The target, an acyl carrier protein from Cytophagales: MYVSTTTSPAHSRPSIEQQVFRIISKRKAIRASRVRKTASLARDLRFDTVDVVDIILELERNFSIVIPDEVPLYTVGDFVRYVRDHAAAA

The starting nanobody: QVQLQESGGGLVQPGGSLRLSCAASGFTDKDYSFSWVRQAPGEGREWVSSISWDSTNIYYADSVKGRFTIARDNVKNTLYLLMDSLKSDDTAVYYCARETVDENDVIRLYWGQGTQVTVSS

Predicted complex (target, then binder):
Amino acid sequence: MYVSTTTSPAHSRPSIEQQVFRIISKRKAIRASRVRKTASLARDLRFDTVDVVDIILELERNFSIVIPDEVPLYTVGDFVRYVRDHAAAA
Amino acid sequence: QVQLQESGGGLVQPGGSLRLSCAASGFTDKDYSFSWVRQAPGEGREWVSSISWDSTNIYYADSVKGRFTIARDNVKNTLYLLMDSLKSDDTAVYYCARETVDENDVIRLYWGQGTQVTVSS
């Protein structure tokens, strides 16, 4: 005898990291599996000018933050860190 | 010290035209891209248009295609946005932005101060 072991996924709110990954995956139209903290924006994900501006503006809108001049952005993790450090406590 | 300075904004009637300029100074990079971004009152910033350093890649938001033209003059280090057939929905502060990528693949984005465009009947 067996019972269905499939249960609904936990109904937790996504972390800031997960929300940032989702935004990048959807806006850049790339597989979610490619969006990891260590992925280089330029080299691994092939961000172009439109991608960088589009993602920055989407993050600003979703998290009510401003991403100012001089913020160095190398990997997806740099976006996650900035949002985590500057978004209001959820 | 790097600077981006927009100009050319103003008040115009619907159907009118404006030409925005963005003068860039103090930058030493050769391979960089420019963008125009706008912010209407009470809203977030919206991407408008982008152009690569050699003008071979040009992009427009759907909301402005066929009405706006982006161009650059590399001798003057100046970015332009030629806006035709303006509508009230185009009312916003317009910012230029410049993207740099250094030899370590680090991306930085720089913003200007903005110029006001008001389309009012």
């Amino acid at each position: 005898m067996y019972v269905s072991t499939t249960t609904s996924p936990a109904h937790s709110r996504p972390s800031i990291e997960q929300q940032v990954f989702r935004i990048i995956s959807k806006r850049k139209a790339i597989r979610a599996s490619r969006v990891r903290k260590t992925a280089s924006l330029a080299r691994d994900l092939r961000f172009d000018t439109v991608d960088v501006v589009d993602i920055i503006l989407e993050l600003e809108r979703n998290f009510s933050i401003v991403i100012p001049d001089e913020v160095p952005l190398y990997t997806v993790g740099d976006f996650v860190r900035y949002v985590r450090d500057h978004a209001a406590a959820a | 010290q790097v600077q981006l300075q927009e100009s050319g904004g103003g008040l115009v009637q619907p159907g009118g035209s404006l030409r925005l300029s963005c003068a860039a100074s103090g930058f030493t990079d050769k391979d960089y891209s420019f963008s125009w971004v706008r912010q209407a009152p009470g809203e977030g910033r919206e991407w408008v248009s982008s152009i690569s350093w050699d003008s071979t890649n040009i992009y427009y938001a759907d909301s402005v295609k066929g009405r706006f033209t982006i161009a650059r003059d590399n001798v003057k280090n100046t970015l332009y946005l030629l806006m035709d057939s303006l509508k009230s929905d185009d009312t916003a502060v317009y910012y230029c932005a410049r993207e740099t990528v250094d030899e370590n693949d680090v991306i930085r984005l720089y913003w200007g101060q903005g110029t006001q465009v008001t389309v009012s009947s």

The site centred on a hydrophobic patch of the target, including Val50, Val52, Val53, Ile56 and Leu73, bordered by Arg43 and the acidic Asp48, Glu60, Asp69 and Glu70. The nanobody covered it with CDR3, helped by its other loops and framework. Numbering is sequential along each chain, without an antibody scheme.

All structures and outcomes here were computed, not measured, and may be mistaken. Each mutant was made from the template, meaning the best design so far, and every mutation was in the binder.

## Ser50Asp and Asp105Asn

Ser50 in CDR2 grazed target Thr49 and Val50. Asp105 in CDR3 lay against target Ala42 and Tyr74 and formed a salt bridge with Arg43. The mutant was predicted to be a far worse binder. It could not be placed reliably, perhaps because it lost a charge pair while bringing a carboxylate near the hydrophobic patch.

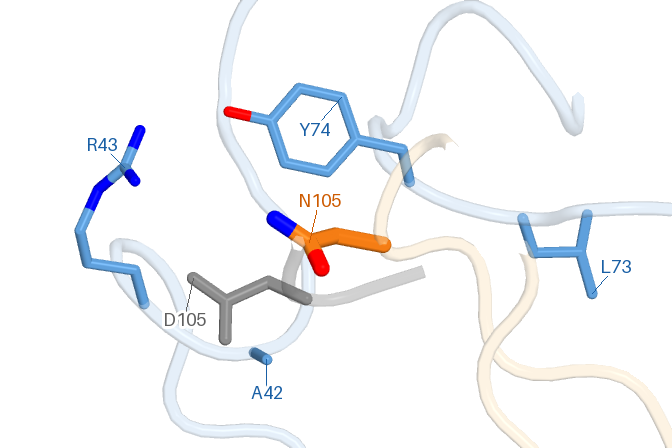
Asp105Asn overlaid on the template's pose near target Arg43 and Tyr74, with the old side chain gray, the new one orange and target residues blue. These views use one predicted model apiece and draw its polar contacts as dashes; the text follows the consensus of the predictions, so the two can differ.

## Ser35Gly and Ile107Thr

Ser35 in CDR1 skimmed target Thr49 and Val53. Ile107 in CDR3 nestled among target Leu41, Val52 and Leu73, pairing backbones with Leu73. The modelled interface was worse than the template's. No dependable pose emerged; smaller, more polar threonine may fill that greasy spot poorly.

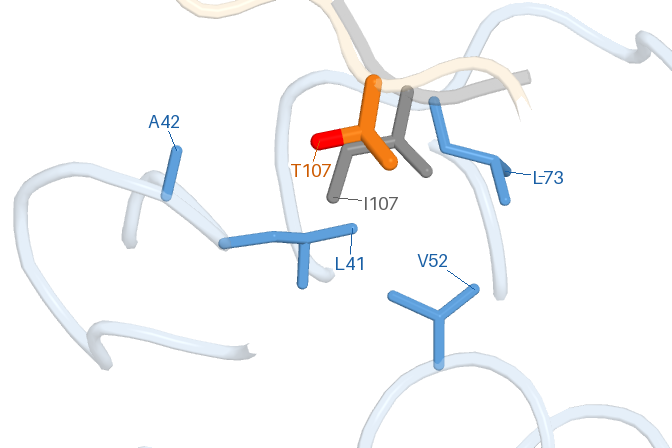
Ile107Thr beside target Leu41, Val52 and Leu73.

## Tyr59Ile and Leu109Thr

Tyr59 in CDR2 rested on target Val50, and Leu109 in CDR3 on target Val53 and Ile56. This sequence was predicted to bind far more loosely. Its placement was uncertain, but shrinking both side chains plausibly uncovered hydrophobic surface.

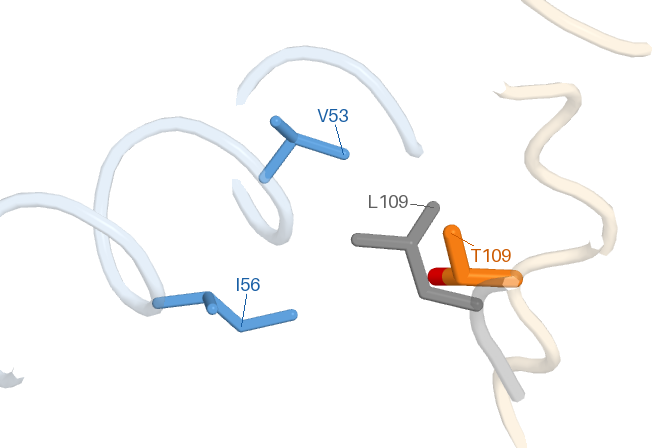
Leu109Thr beside target Val53 and Ile56.

## Asn104Ile and Arg108Trp

In CDR3, Asn104 brushed target Tyr74 and Arg108 leaned on target Pro72. The mutations were predicted to be highly detrimental to binding. Without a trustworthy pose, the contacts could not explain why.

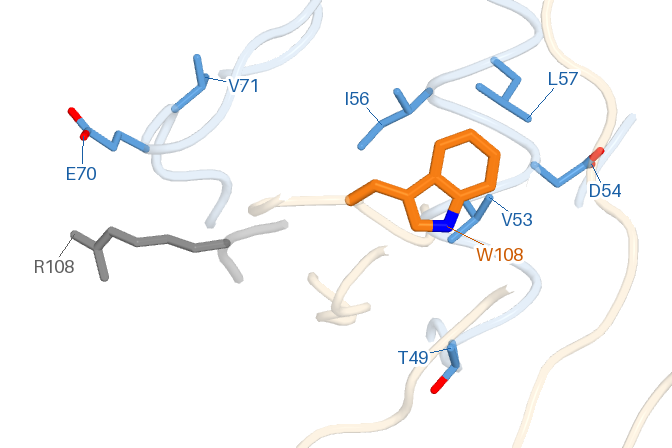
Arg108Trp overlaid on the template's pose, with target Val53, Ile56 and Glu70.

## Asp105Arg and Leu109Gly

Binder Asp105 paired with target Arg43, while binder Leu109 covered target Val53 and Ile56. The mutations made predicted binding much weaker. No arrangement was convincing. Repulsion between arginines and loss of leucine's hydrophobic contact were both plausible causes.

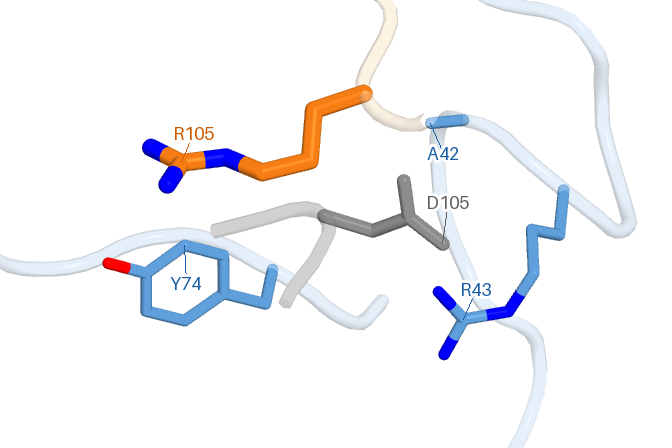
Asp105Arg beside target Ala42, Arg43 and Tyr74.

## Leu109Asn and Tyr110Phe

Leu109 sat on the target's hydrophobic patch, and its CDR3 neighbour Tyr110 just reached target Asp69. This mutant was expected to be a much poorer binder. Its pose was unresolved, though polar asparagine seemed a likelier cause than the lost tyrosine hydroxyl.

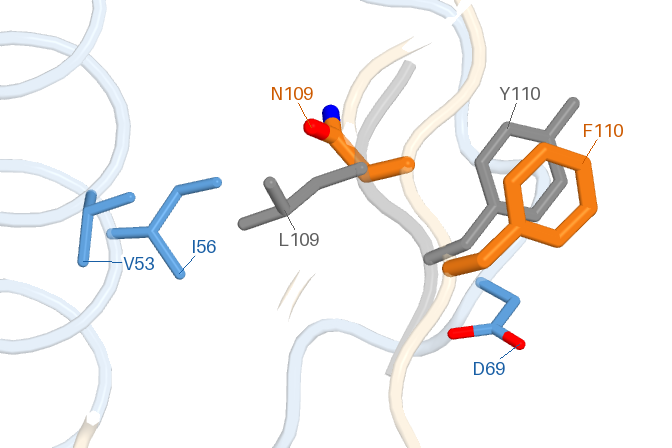
Leu109Asn and Tyr110Phe overlaid on the template's pose near target Val53, Ile56 and Asp69.

## Tyr59Ile and Ile107Lys

Binder Tyr59 met target Val50, and binder Ile107 met target Leu41, Val52 and Leu73. The computed interface fell far below the template's. No clear binding mode appeared; burying lysine's charge among those side chains would probably be costly.

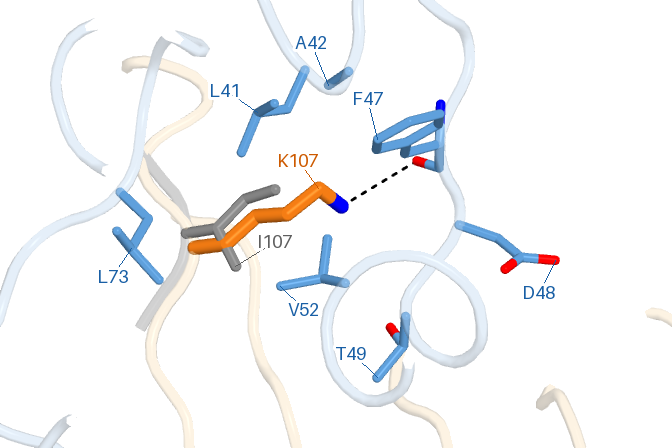
Ile107Lys beside target Leu41, Val52 and Leu73.

## Glu99Leu and Thr100Ser

In CDR3, Glu99 touched target Thr49 and Val52 and hydrogen-bonded to Thr49. Thr100 had no lasting target contact. This sequence was predicted to bind more tightly and became the template.

Leu99 kept both neighbours without the hydrogen bond. Removing a charge from a partly hydrophobic spot near target Asp48 may have outweighed that loss, although Ser100 could also have contributed.

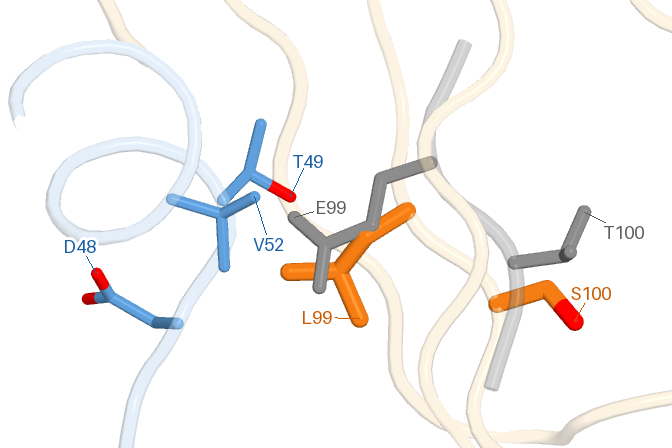
Glu99Leu and Thr100Ser with target Asp48, Thr49 and Val52.

## Val106Trp and Leu109Tyr

In CDR3, Val106 lay on target Pro72, while Leu109 covered target Val53 and Ile56 and paired backbones with Glu70. The mutations were predicted to be roughly neutral for binding and were not kept.

Trp106 spread across target Pro72, Leu73 and Tyr74. Tyr109 met target Ile56, Pro68, Asp69 and Leu73, hydrogen-bonding to the backbones of Pro68 and Val71. Losses elsewhere, including binder Ile107's contact with target Leu41, may have cancelled these gains.

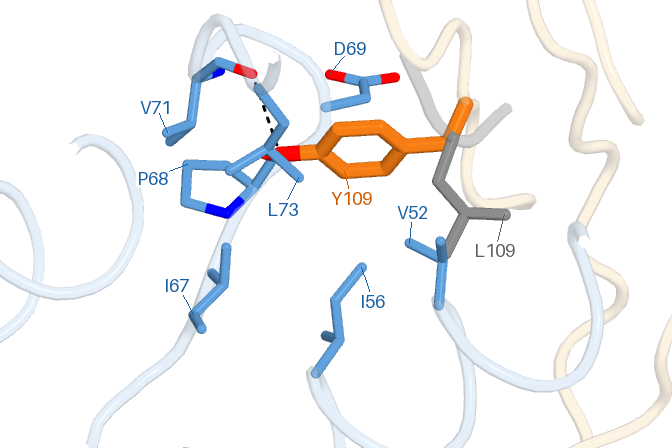
Leu109Tyr beside target Ile56, Pro68, Asp69 and Val71.

## Leu99Gly and Asn104Ser

Binder Leu99 rested against target Thr49 and Val52, and binder Asn104 grazed target Tyr74. The mutations left predicted binding about the same, so the template stayed.

Gly99 only brushed target Thr49, and Ser104 remained peripheral. Since leucine seemed dispensable, the earlier gain may have owed more to removing glutamate than to adding hydrophobic bulk.

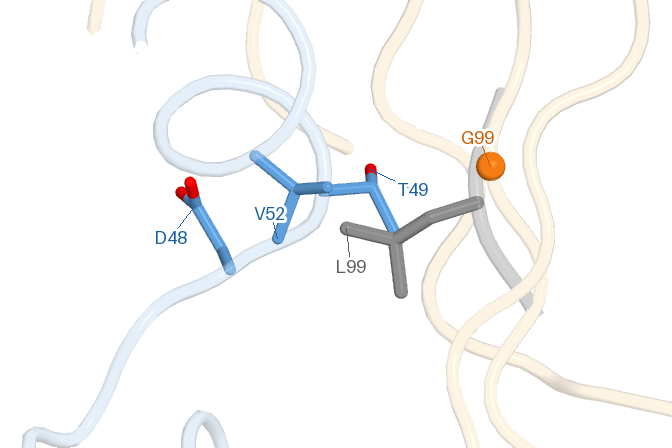
Leu99Gly beside target Asp48, Thr49 and Val52.

## Asp105Gly and Arg108Thr

In this template, Asp105 touched target Tyr74 but no longer bridged to Arg43, while binder Arg108 lay against target Glu70 and Pro72. The mutant was predicted to be a far better binder and became the template.

Gly105 lightly touched target Ala42, Arg43, Leu73 and Tyr74, and Thr108 kept the Glu70 contact. In CDR1, Tyr32 and Ser33 newly engaged target Asp48, the serine through hydrogen bonds, although binder Leu99 lost target Val52 and binder Leu109 lost target Ile56. A slimmer, more flexible CDR3 may have let the nanobody settle differently, but neither mutation was tested alone.

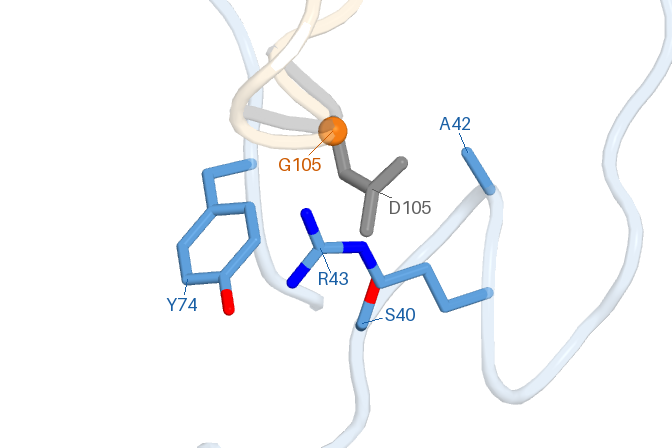
Asp105Gly beside target Ala42, Arg43 and Tyr74.

## Ser35Met and Ile107Arg

Binder Ser35 skimmed target Thr49, Val50 and Val53, while binder Ile107 sat among target Leu41, Ala42, Val52 and Leu73. The modelled interface was far worse than the template's. The mutant had no reliable placement. Arginine probably suited the hydrophobic cluster poorly, and methionine may have added crowding.

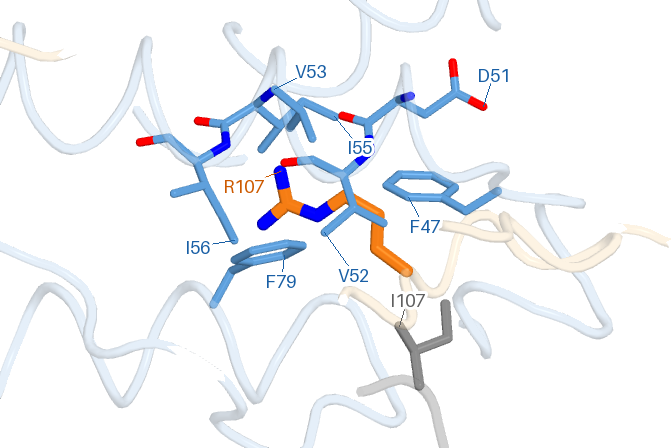
Ile107Arg overlaid on the template's pose, with target Phe47, Val52 and Ile56.

## Ser35Glu and Gly105Glu

Both binder residues made only glancing contacts, Ser35 around target Val50 and Gly105 around target Arg43. This sequence was predicted to bind much more loosely. Its geometry was uncertain. Glu35 may have buried a charge, while Glu105 may have cost the loop useful flexibility.

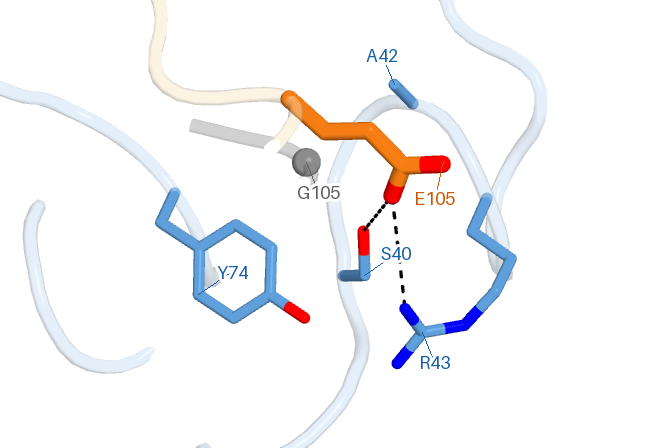
Gly105Glu beside target Ala42, Arg43 and Tyr74.

## Ser35Arg and Ser50Thr

Binder Ser35 lay just within reach of target Thr49, Val50 and Val53, and binder Ser50 pressed against that same Val50. The pair was predicted to be very damaging to binding. No credible pose resulted, possibly because there was little room for larger side chains.

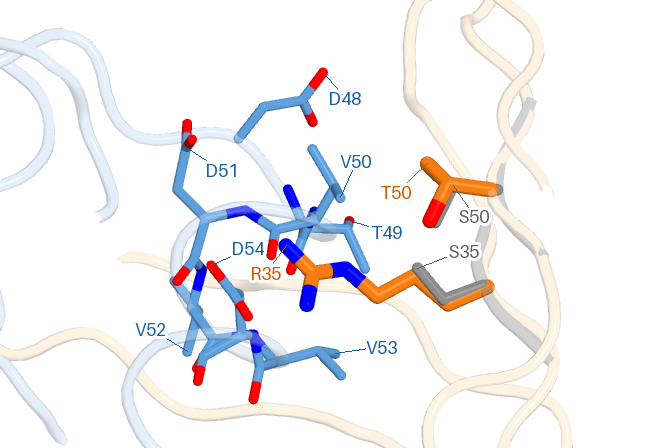
Ser35Arg and Ser50Thr overlaid on the template's pose near target Thr49, Val50 and Val53.

## Leu109Asp and Tyr110Arg

Binder Leu109 now covered target Val52 and Val53 and paired backbones with target Glu70, which binder Tyr110 also touched. The mutations made computed binding far weaker. The pose was unsettled, but a carboxylate against valines probably cost more than arginine could recover near Glu70.

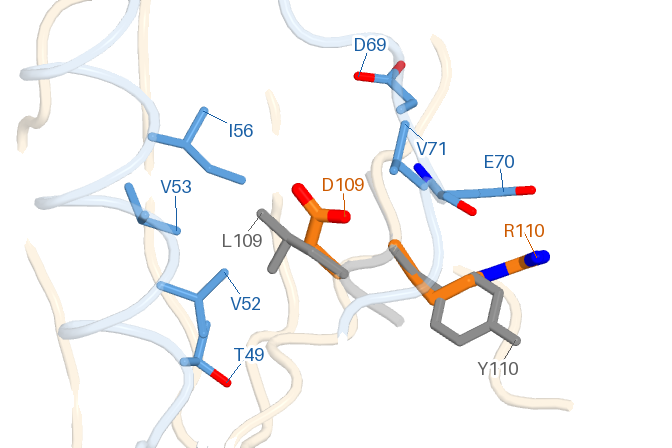
Leu109Asp and Tyr110Arg overlaid on the template's pose near target Val52, Val53 and Glu70.

## Ser33Tyr and Ser35Tyr

In CDR1, Ser33 hydrogen-bonded with target Asp48, Thr49 and Val50, while Ser35 grazed the adjoining surface. The mutant was expected to be a far worse binder. It could not be positioned with confidence; the aromatic rings may have forced CDR1 away and broken those bonds.

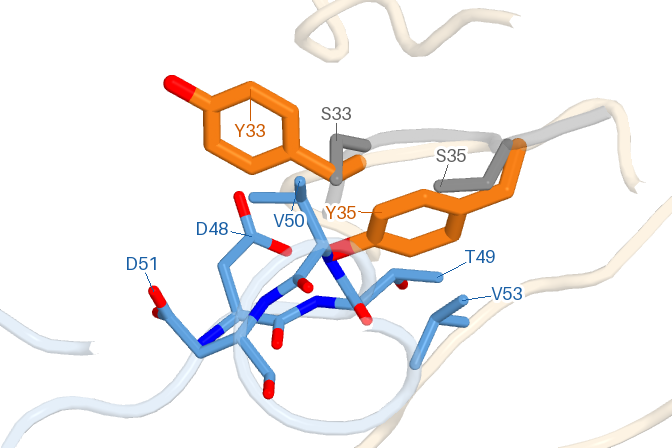
Ser33Tyr and Ser35Tyr overlaid on the template's pose near target Asp48, Thr49 and Val50.

## What the predictions favored

The best design carried Glu99Leu, Thr100Ser, Asp105Gly and Arg108Thr. It was predicted to bind far better than the starting nanobody, with moderate confidence in its interface.

Its sequence: QVQLQESGGGLVQPGGSLRLSCAASGFTDKDYSFSWVRQAPGEGREWVSSISWDSTNIYYADSVKGRFTIARDNVKNTLYLLMDSLKSDDTAVYYCARLSVDENGVITLYWGQGTQVTVSS

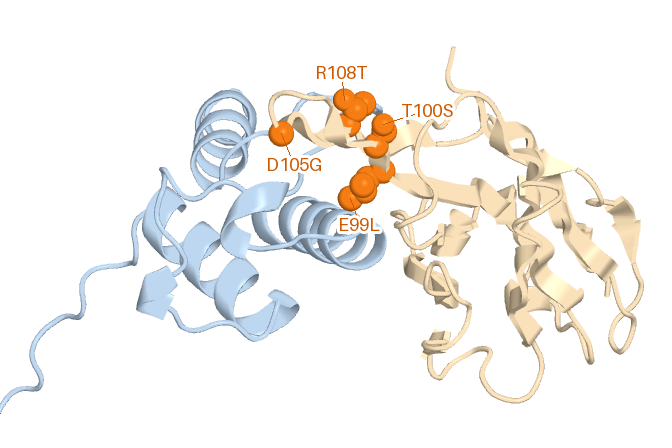
The final complex, with the target pale blue, the binder pale orange and side chains that differ from the start as orange spheres.

The predictions favored hydrophobic CDR3 anchors: Ile107 among target Leu41, Ala42, Val52 and Leu73, and Leu109 over target Val52 and Val53, each reinforced by a backbone hydrogen bond. Tyrosine was tolerated at 109, but every mutant with a charged or small polar residue at either anchor fared worse, as did the one with Gly109.

Around that core, binder Ser33 hydrogen-bonded to target Asp48, and binder Val106 covered target Pro72 and Tyr74. Framework Arg45 and Trp111, never varied, engaged the target's acidic rim.

Because mutations came in pairs, individual preferences remain inferences. With that caution, the predictions favored small serines at binder positions 33, 35 and 50, an uncharged residue at 99, and glycine at 105 together with threonine at 108. They disfavored adding bulk or charge where the nanobody lay close against target Thr49, Val50 and Val53.